# Shaping a minibinder against CheW

CheW is an adaptor protein of bacterial chemotaxis, and the target here came from Spirochaetales. Its site consisted mainly of β-strands, with a short helical segment and adjoining loops, and mixed hydrophobic, polar and charged residues.

Target sequence: MNRQFLSFSLQDTLYAVEVSQVQEVLEYAQPVRLPCTANYVEGLINSRGEGISVINLRTKFDLEQTEHDKNTRIIVLEVSHSGGAAERVTTFGAIADSVEEVIELDDKSIEPAPKFGNSIAGEFIRGIGKKDDRFIVILDVDKIFSEEEAASLHVS

Starting binder, 86 residues: SLNIFENFSSPNLRMTMLLSEGKSGRVLMYVKVRPEPGASDEEFDELIRFLRRIADRVESPNMRRAIYEAIEIVREAREEFRRRRQ

Here is the predicted structure of the unmutated complex.
Amino acid sequence: MNRQFLSFSLQDTLYAVEVSQVQEVLEYAQPVRLPCTANYVEGLINSRGEGISVINLRTKFDLEQTEHDKNTRIIVLEVSHSGGAAERVTTFGAIADSVEEVIELDDKSIEPAPKFGNSIAGEFIRGIGKKDDRFIVILDVDKIFSEEEAASLHVS
Amino acid sequence: SLNIFENFSSPNLRMTMLLSEGKSGRVLMYVKVRPEPGASDEEFDELIRFLRRIADRVESPNMRRAIYEAIEIVREAREEFRRRRQ
Repeated sequence: MNRQFLSFSLQDTLYAVEVSQVQEVLEYAQPVRLPCTANYVEGLINSRGEGISVINLRTKFDLEQTEHDKNTRIIVLEVSHSGGAAERVTTFGAIADSVEEVIELDDKSIEPAPKFGNSIAGEFIRGIGKKDDRFIVILDVDKIFSEEEAASLHVS
Repeated sequence: SLNIFENFSSPNLRMTMLLSEGKSGRVLMYVKVRPEPGASDEEFDELIRFLRRIADRVESPNMRRAIYEAIEIVREAREEFRRRRQ
């Protein structure tokens, strides 16, 4: 089964998310900072009258920080959680160093992620894809945040 | 490779368009049209005009063709939205 992904970069590594979970691809604008939020939350942006939490993926993935530039994008993503009796749908923005391209991958070509040391990535990595001799880290967007973390991202 | 990532937003209608042209000239296309219950025919017309302006500015014939396909997707979404209102 072929699926389409939007690829983006953090540092020198390619990541990808399913396009069906992408709501918008925005140019970077400084979010409004919030007190008492997790260190990976940069703040809020206004999207059509809604406040959307903007997440620094470099911080969430424990990568080195960088200055934002003209290539920096915010990918607005839709996340579903099936906790207990009810599904929850949350929208958040993810900061990427750049957004690269739409790609198509066969599910059979996605390999399991290797497990190394104290990697925090194992739970939310769906697998490793390959295109044009480059490896791509396929993310499971619905698992990037625990139920507890996702609850802290709600803004109402 | 060439990429077009465009967002359209009006009070009751949004669209996401993600296009990438590979070396073969094949364009991978994702288009999602999100009407709210109050979406108007004029908002759909605005969206179609927005896409036509992008098509007029694009130099790649393959990308232009893909944008015209996106316009057809918008027209289909408009018809589906109209059926739900009846």

The binder met CheW through three strands. Each design added substitutions to the best binder so far, called the working design. All structures and effects on binding were computed, and none was tested by experiment.

## Contacts with the CheW helix and arginine loop

The first design combined Arg14His and Tyr30Asp. Binder Arg14 had formed a salt bridge with CheW Glu24 while lying against the like-charged CheW Arg48. Binder Tyr30 had touched CheW Val19 and Ser20, hydrogen bonding to the Val19 backbone. By the model, the pair was less likely to bind. No reliable pose emerged, so the cause remained uncertain.

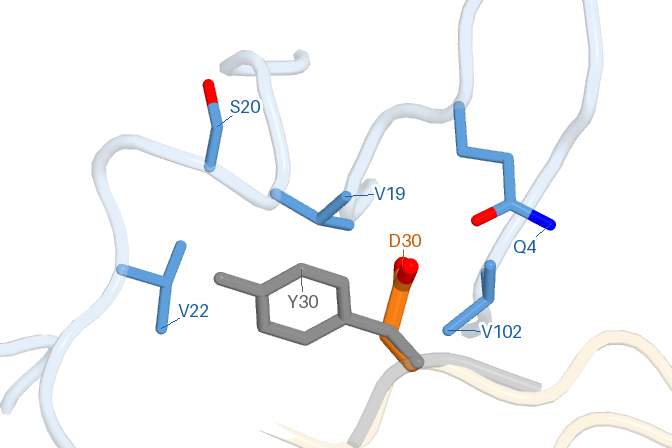
Tyr30Asp overlaid on the earlier pose near CheW Val19 and Ser20, with the old side chain gray, the new one orange and target residues blue. The close-ups each come from a single predicted structure, whose polar contacts are dashed; only those that persist from model to model count as bonds in the text.

Arg14Asp and Tyr30His replaced the same two residues. The model judged this version more likely to bind, and it became the working design. Binder Asp14 formed a salt bridge with CheW Arg48, while His30 kept the backbone hydrogen bond to CheW Val19. Turning repulsion into attraction plausibly helped, although neither substitution was tested alone.

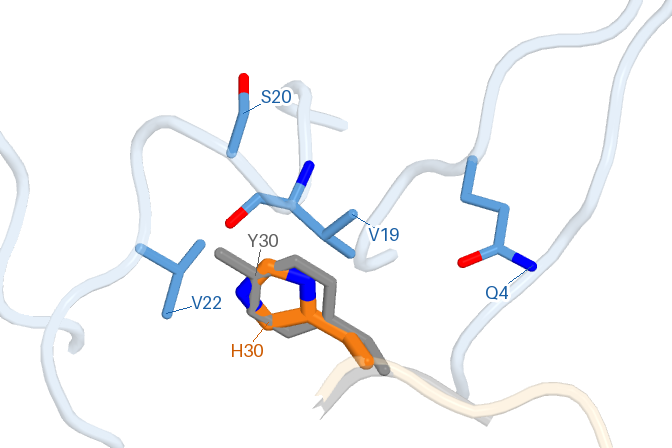
Tyr30His beside CheW Val19 and Ser20.

## Across the binder's sheet

Ser20Tyr and Leu28Met altered a serine hydrogen bonded to the CheW Val102 backbone and a leucine resting on CheW Val102, Ile103 and Glu104. Predicted binding became far less likely, with no dependable pose. Tyrosine may have been too bulky for the serine's place.

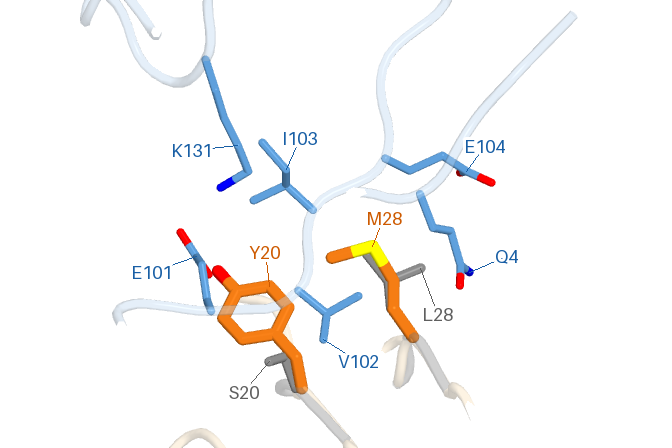
Ser20Tyr and Leu28Met overlaid on the earlier pose near CheW Val102, Ile103 and Glu104.

Ser20Tyr was next paired with Asn7Leu, replacing an asparagine that touched CheW Glu24 and hydrogen bonded to the CheW Val25 backbone. This design was also far less likely to bind, and the model could not place it reliably. Both substitutions may have disrupted hydrogen bonds to the target's main chain.

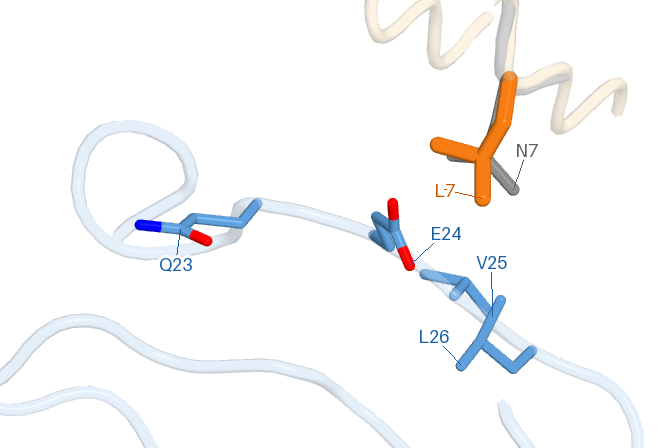
Asn7Leu overlaid on the earlier pose beside CheW Glu24 and Val25.

Ser10Thr changed a residue without a lasting target contact, while Asp14Arg replaced the salt-bridge partner of CheW Arg48. The modeled likelihood of binding fell. Binder Thr10 made a backbone hydrogen bond to CheW Arg48, and Arg14 bonded to CheW Glu24 and Ser47. Renewed positive charge against Arg48 may have outweighed these gains.

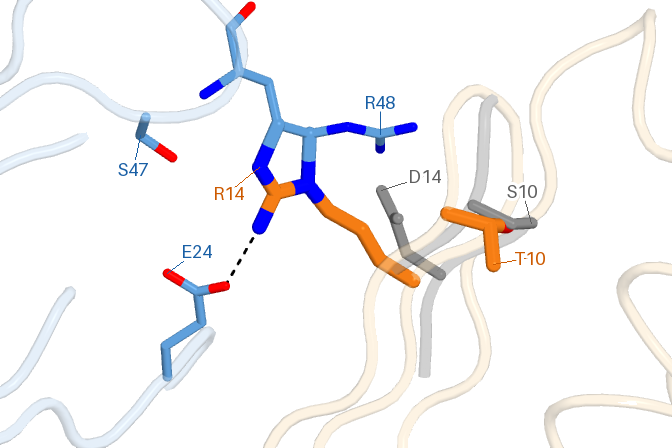
Ser10Thr and Asp14Arg with CheW Glu24, Ser47 and Arg48.

Another design joined Asn3Leu with Leu28Phe. The asparagine had hydrogen bonded to the CheW Glu100 backbone and touched Glu101, and the leucine had lain along CheW Val102 to Glu104. The model rated binding far less likely and gave no trustworthy pose. A lost hydrogen bond or a poorly fitting ring could have been responsible.

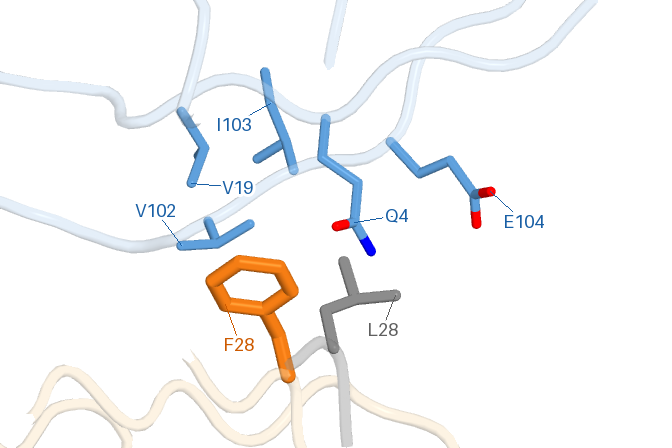
Leu28Phe near CheW Val102, Ile103 and Glu104.

Leu28Phe was then combined with Phe5Tyr, at a ring that contacted CheW Leu6, Val25 and Val99. Again the design was far less likely to bind, by the model, and its placement was uncertain. A hydroxyl could be costly in that hydrophobic patch, but its effect could not be separated from Leu28Phe.

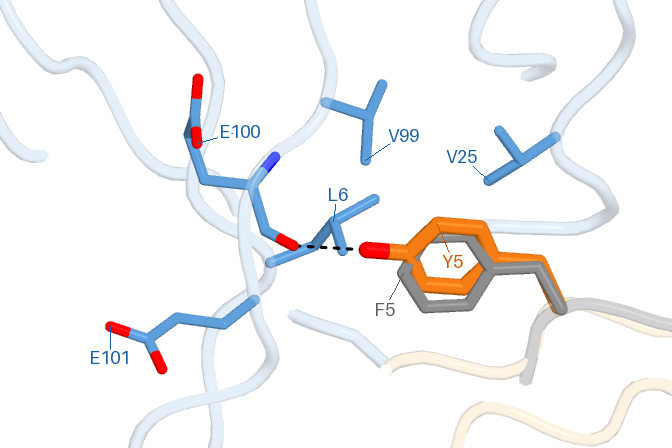
Phe5Tyr beside CheW Leu6, Val25 and Val99.

Leu18Glu, also paired with Leu28Phe, replaced a leucine that only grazed CheW Val19, Val22, Val25 and Val102. The computed chance of binding dropped sharply, and no convincing complex formed. Burying a carboxylate among valines would be unfavorable, though the shared Leu28Phe again obscured the cause.

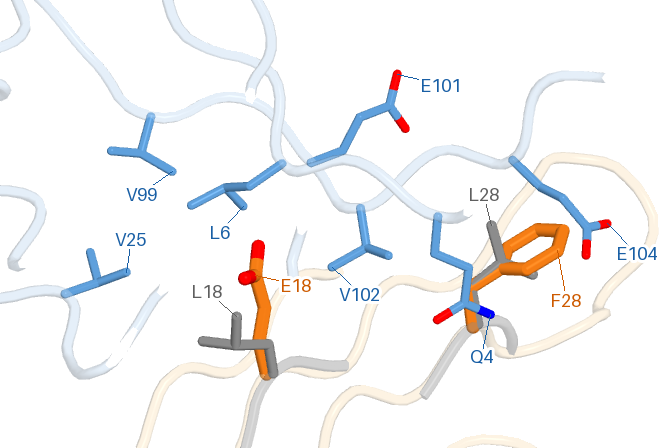
Leu18Glu and Leu28Phe overlaid on the earlier pose near CheW Leu6, Val25 and Val102.

Ser1Tyr and His30Trp changed a terminal serine that brushed CheW Glu101 and the histidine bonded to CheW Val19. The resulting protein was predicted to be far less likely to bind. Without a reliable pose, crowding by the larger rings was only a conjecture.

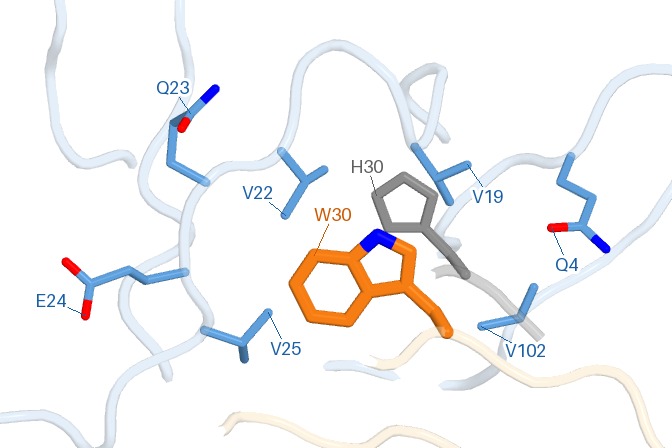
His30Trp near CheW Val19, Val22 and Gln23.

## The arginine loop and the binder's second and third strands

Asp14Trp replaced the aspartate paired with CheW Arg48, and Lys23Arg changed a binder loop residue with no regular partner. By the model, this design was more likely to bind, and both substitutions were carried forward. Binder Trp14 lay against CheW Arg48, while Arg23 remained free of steady contact. An indole can interact favorably with arginine's positive charge, which may have compensated for the salt bridge.

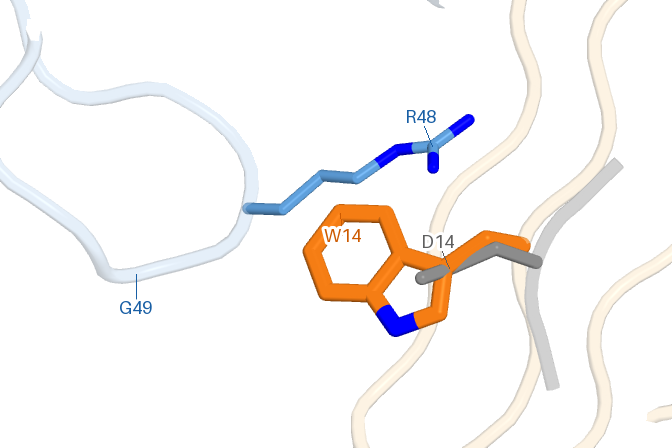
Asp14Trp beside CheW Arg48 and Gly49.

Trp14Arg removed that indole, while Lys32Asn replaced a lysine hydrogen bonded to the CheW Ser20 backbone. Binding became far less likely in the model. Binder Arg14 bonded to CheW Ser47 but sat beside Arg48, and binder Asn32 only skimmed CheW Val22 and Gln23. Repulsion and the lost contacts apparently outweighed new hydrogen bonds from binder residues 9 to 11 to CheW Arg48.

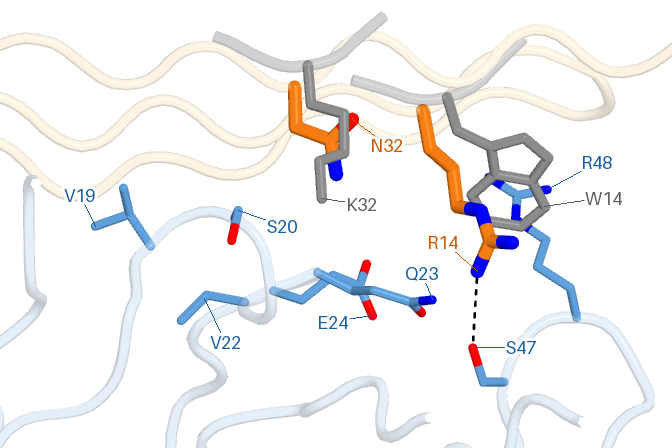
Trp14Arg and Lys32Asn with CheW Ser20, Gln23, Ser47 and Arg48.

Arg26Val and Leu28Phe replaced the arginine salt-bridged to CheW Glu104 and the leucine along CheW Val102 to Glu104. The model found this pair far less likely to bind. The valine made no lasting contact, and the phenylalanine touched CheW Val102 and Glu104 but missed Ile103. Either loss could have loosened this end of the interface.

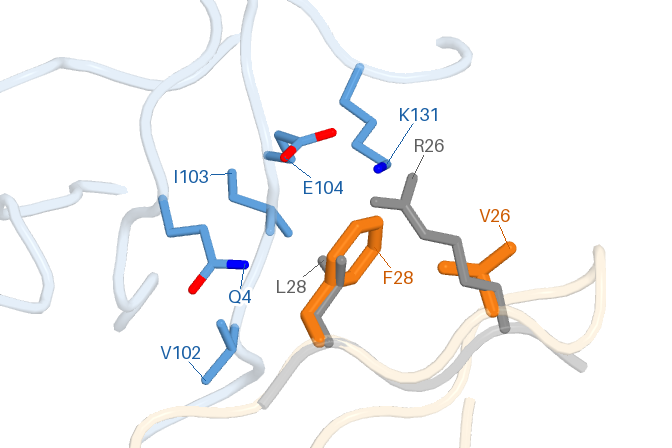
Arg26Val and Leu28Phe near CheW Val102, Ile103 and Glu104.

Trp14Arg was tried with Arg23Glu, exchanging the ring on CheW Arg48 and reversing a loop charge that had no steady partner. The predicted likelihood of binding fell steeply. Binder Arg14 again bonded to CheW Ser47 close to Arg48, while binder Glu23 found no partner. The contacts pointed toward position 14, although a longer-range effect of the loop charge remained possible.

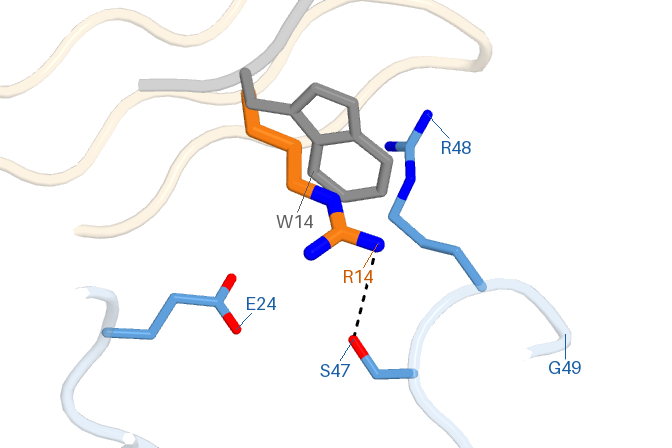
Trp14Arg among CheW Glu24, Ser47 and Arg48.

Met29Tyr and His30Ser altered a methionine in faint contact with CheW Gln4 and the histidine bonded to CheW Val19. This design was less likely to bind, according to the model. The tyrosine still scarcely reached Gln4, and the serine touched Val19 without the hydrogen bond. That loss may have mattered, even though binder Lys32 gained bonds to the CheW Val19 and Val22 backbone.

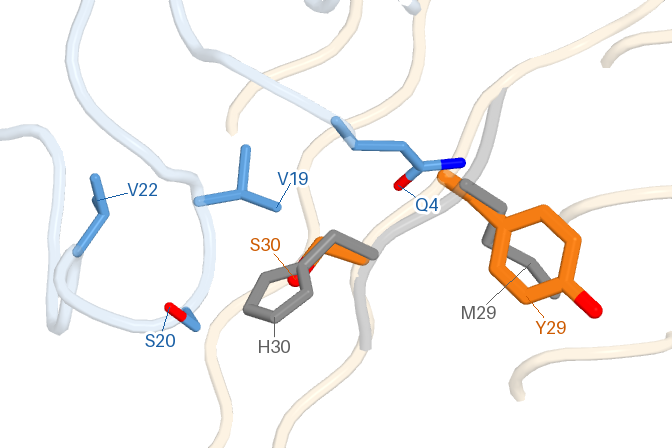
Met29Tyr and His30Ser near CheW Gln4 and Val19.

Trp14Arg and Thr16Leu replaced the tryptophan on CheW Arg48 and a threonine touching CheW Gln23. The model rated the combination more likely to bind, making it the working design. Binder Leu16 spread across CheW Val22, Gln23 and Glu24, and binder residues 9 to 11 hydrogen bonded to CheW Arg48, although Arg14 still lay near that like charge. Because the other returns to Arg14 had fared poorly, the leucine's broader packing was the likelier benefit, but it was never tested alone.

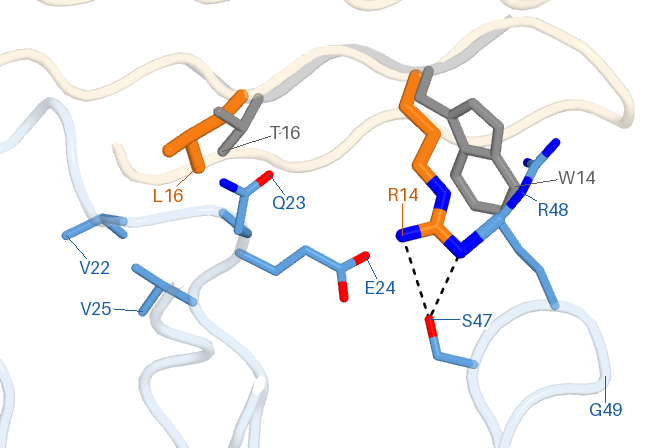
Trp14Arg and Thr16Leu with CheW Val22, Gln23, Glu24 and Arg48.

## The interface as a whole

That design was the best overall and, by the model, far more likely to bind than the start. Its net substitutions were Thr16Leu, Lys23Arg and Tyr30His.

Final sequence: SLNIFENFSSPNLRMLMLLSEGRSGRVLMHVKVRPEPGASDEEFDELIRFLRRIADRVESPNMRRAIYEAIEIVREAREEFRRRRQ

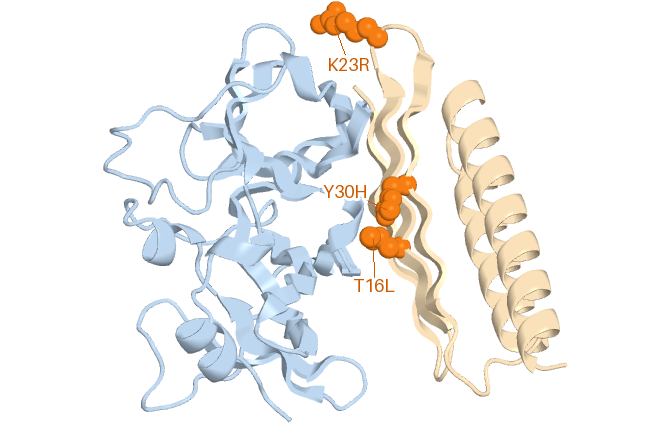
The final complex, with CheW pale blue, the binder pale orange and side chains that differ from the start as orange spheres.

The predictions favored hydrophobic packing surrounded by hydrogen bonds to the CheW backbone. Binder Phe5 and leucines 16, 18 and 28 supplied the packing. Compact polar Asn3, Asn7 and Ser20, together with His30, Lys32 and Arg34, supplied the hydrogen bonds. Binder Arg26 paired with CheW Glu104, and binder Glu36 with CheW Arg48. Facing Arg48, binder position 14 accepted aspartate or tryptophan, whereas restoring arginine was favored only alongside Leu16.

The predictions disfavored designs carrying tyrosine at binder position 20, phenylalanine or methionine at 28, added polarity at 5 or 18, or leucine at 3 or 7. They also disfavored those with aspartate, serine or tryptophan at 30, or shorter, uncharged residues at 26 or 32. Since substitutions came in pairs, each preference for a single position remained an inference.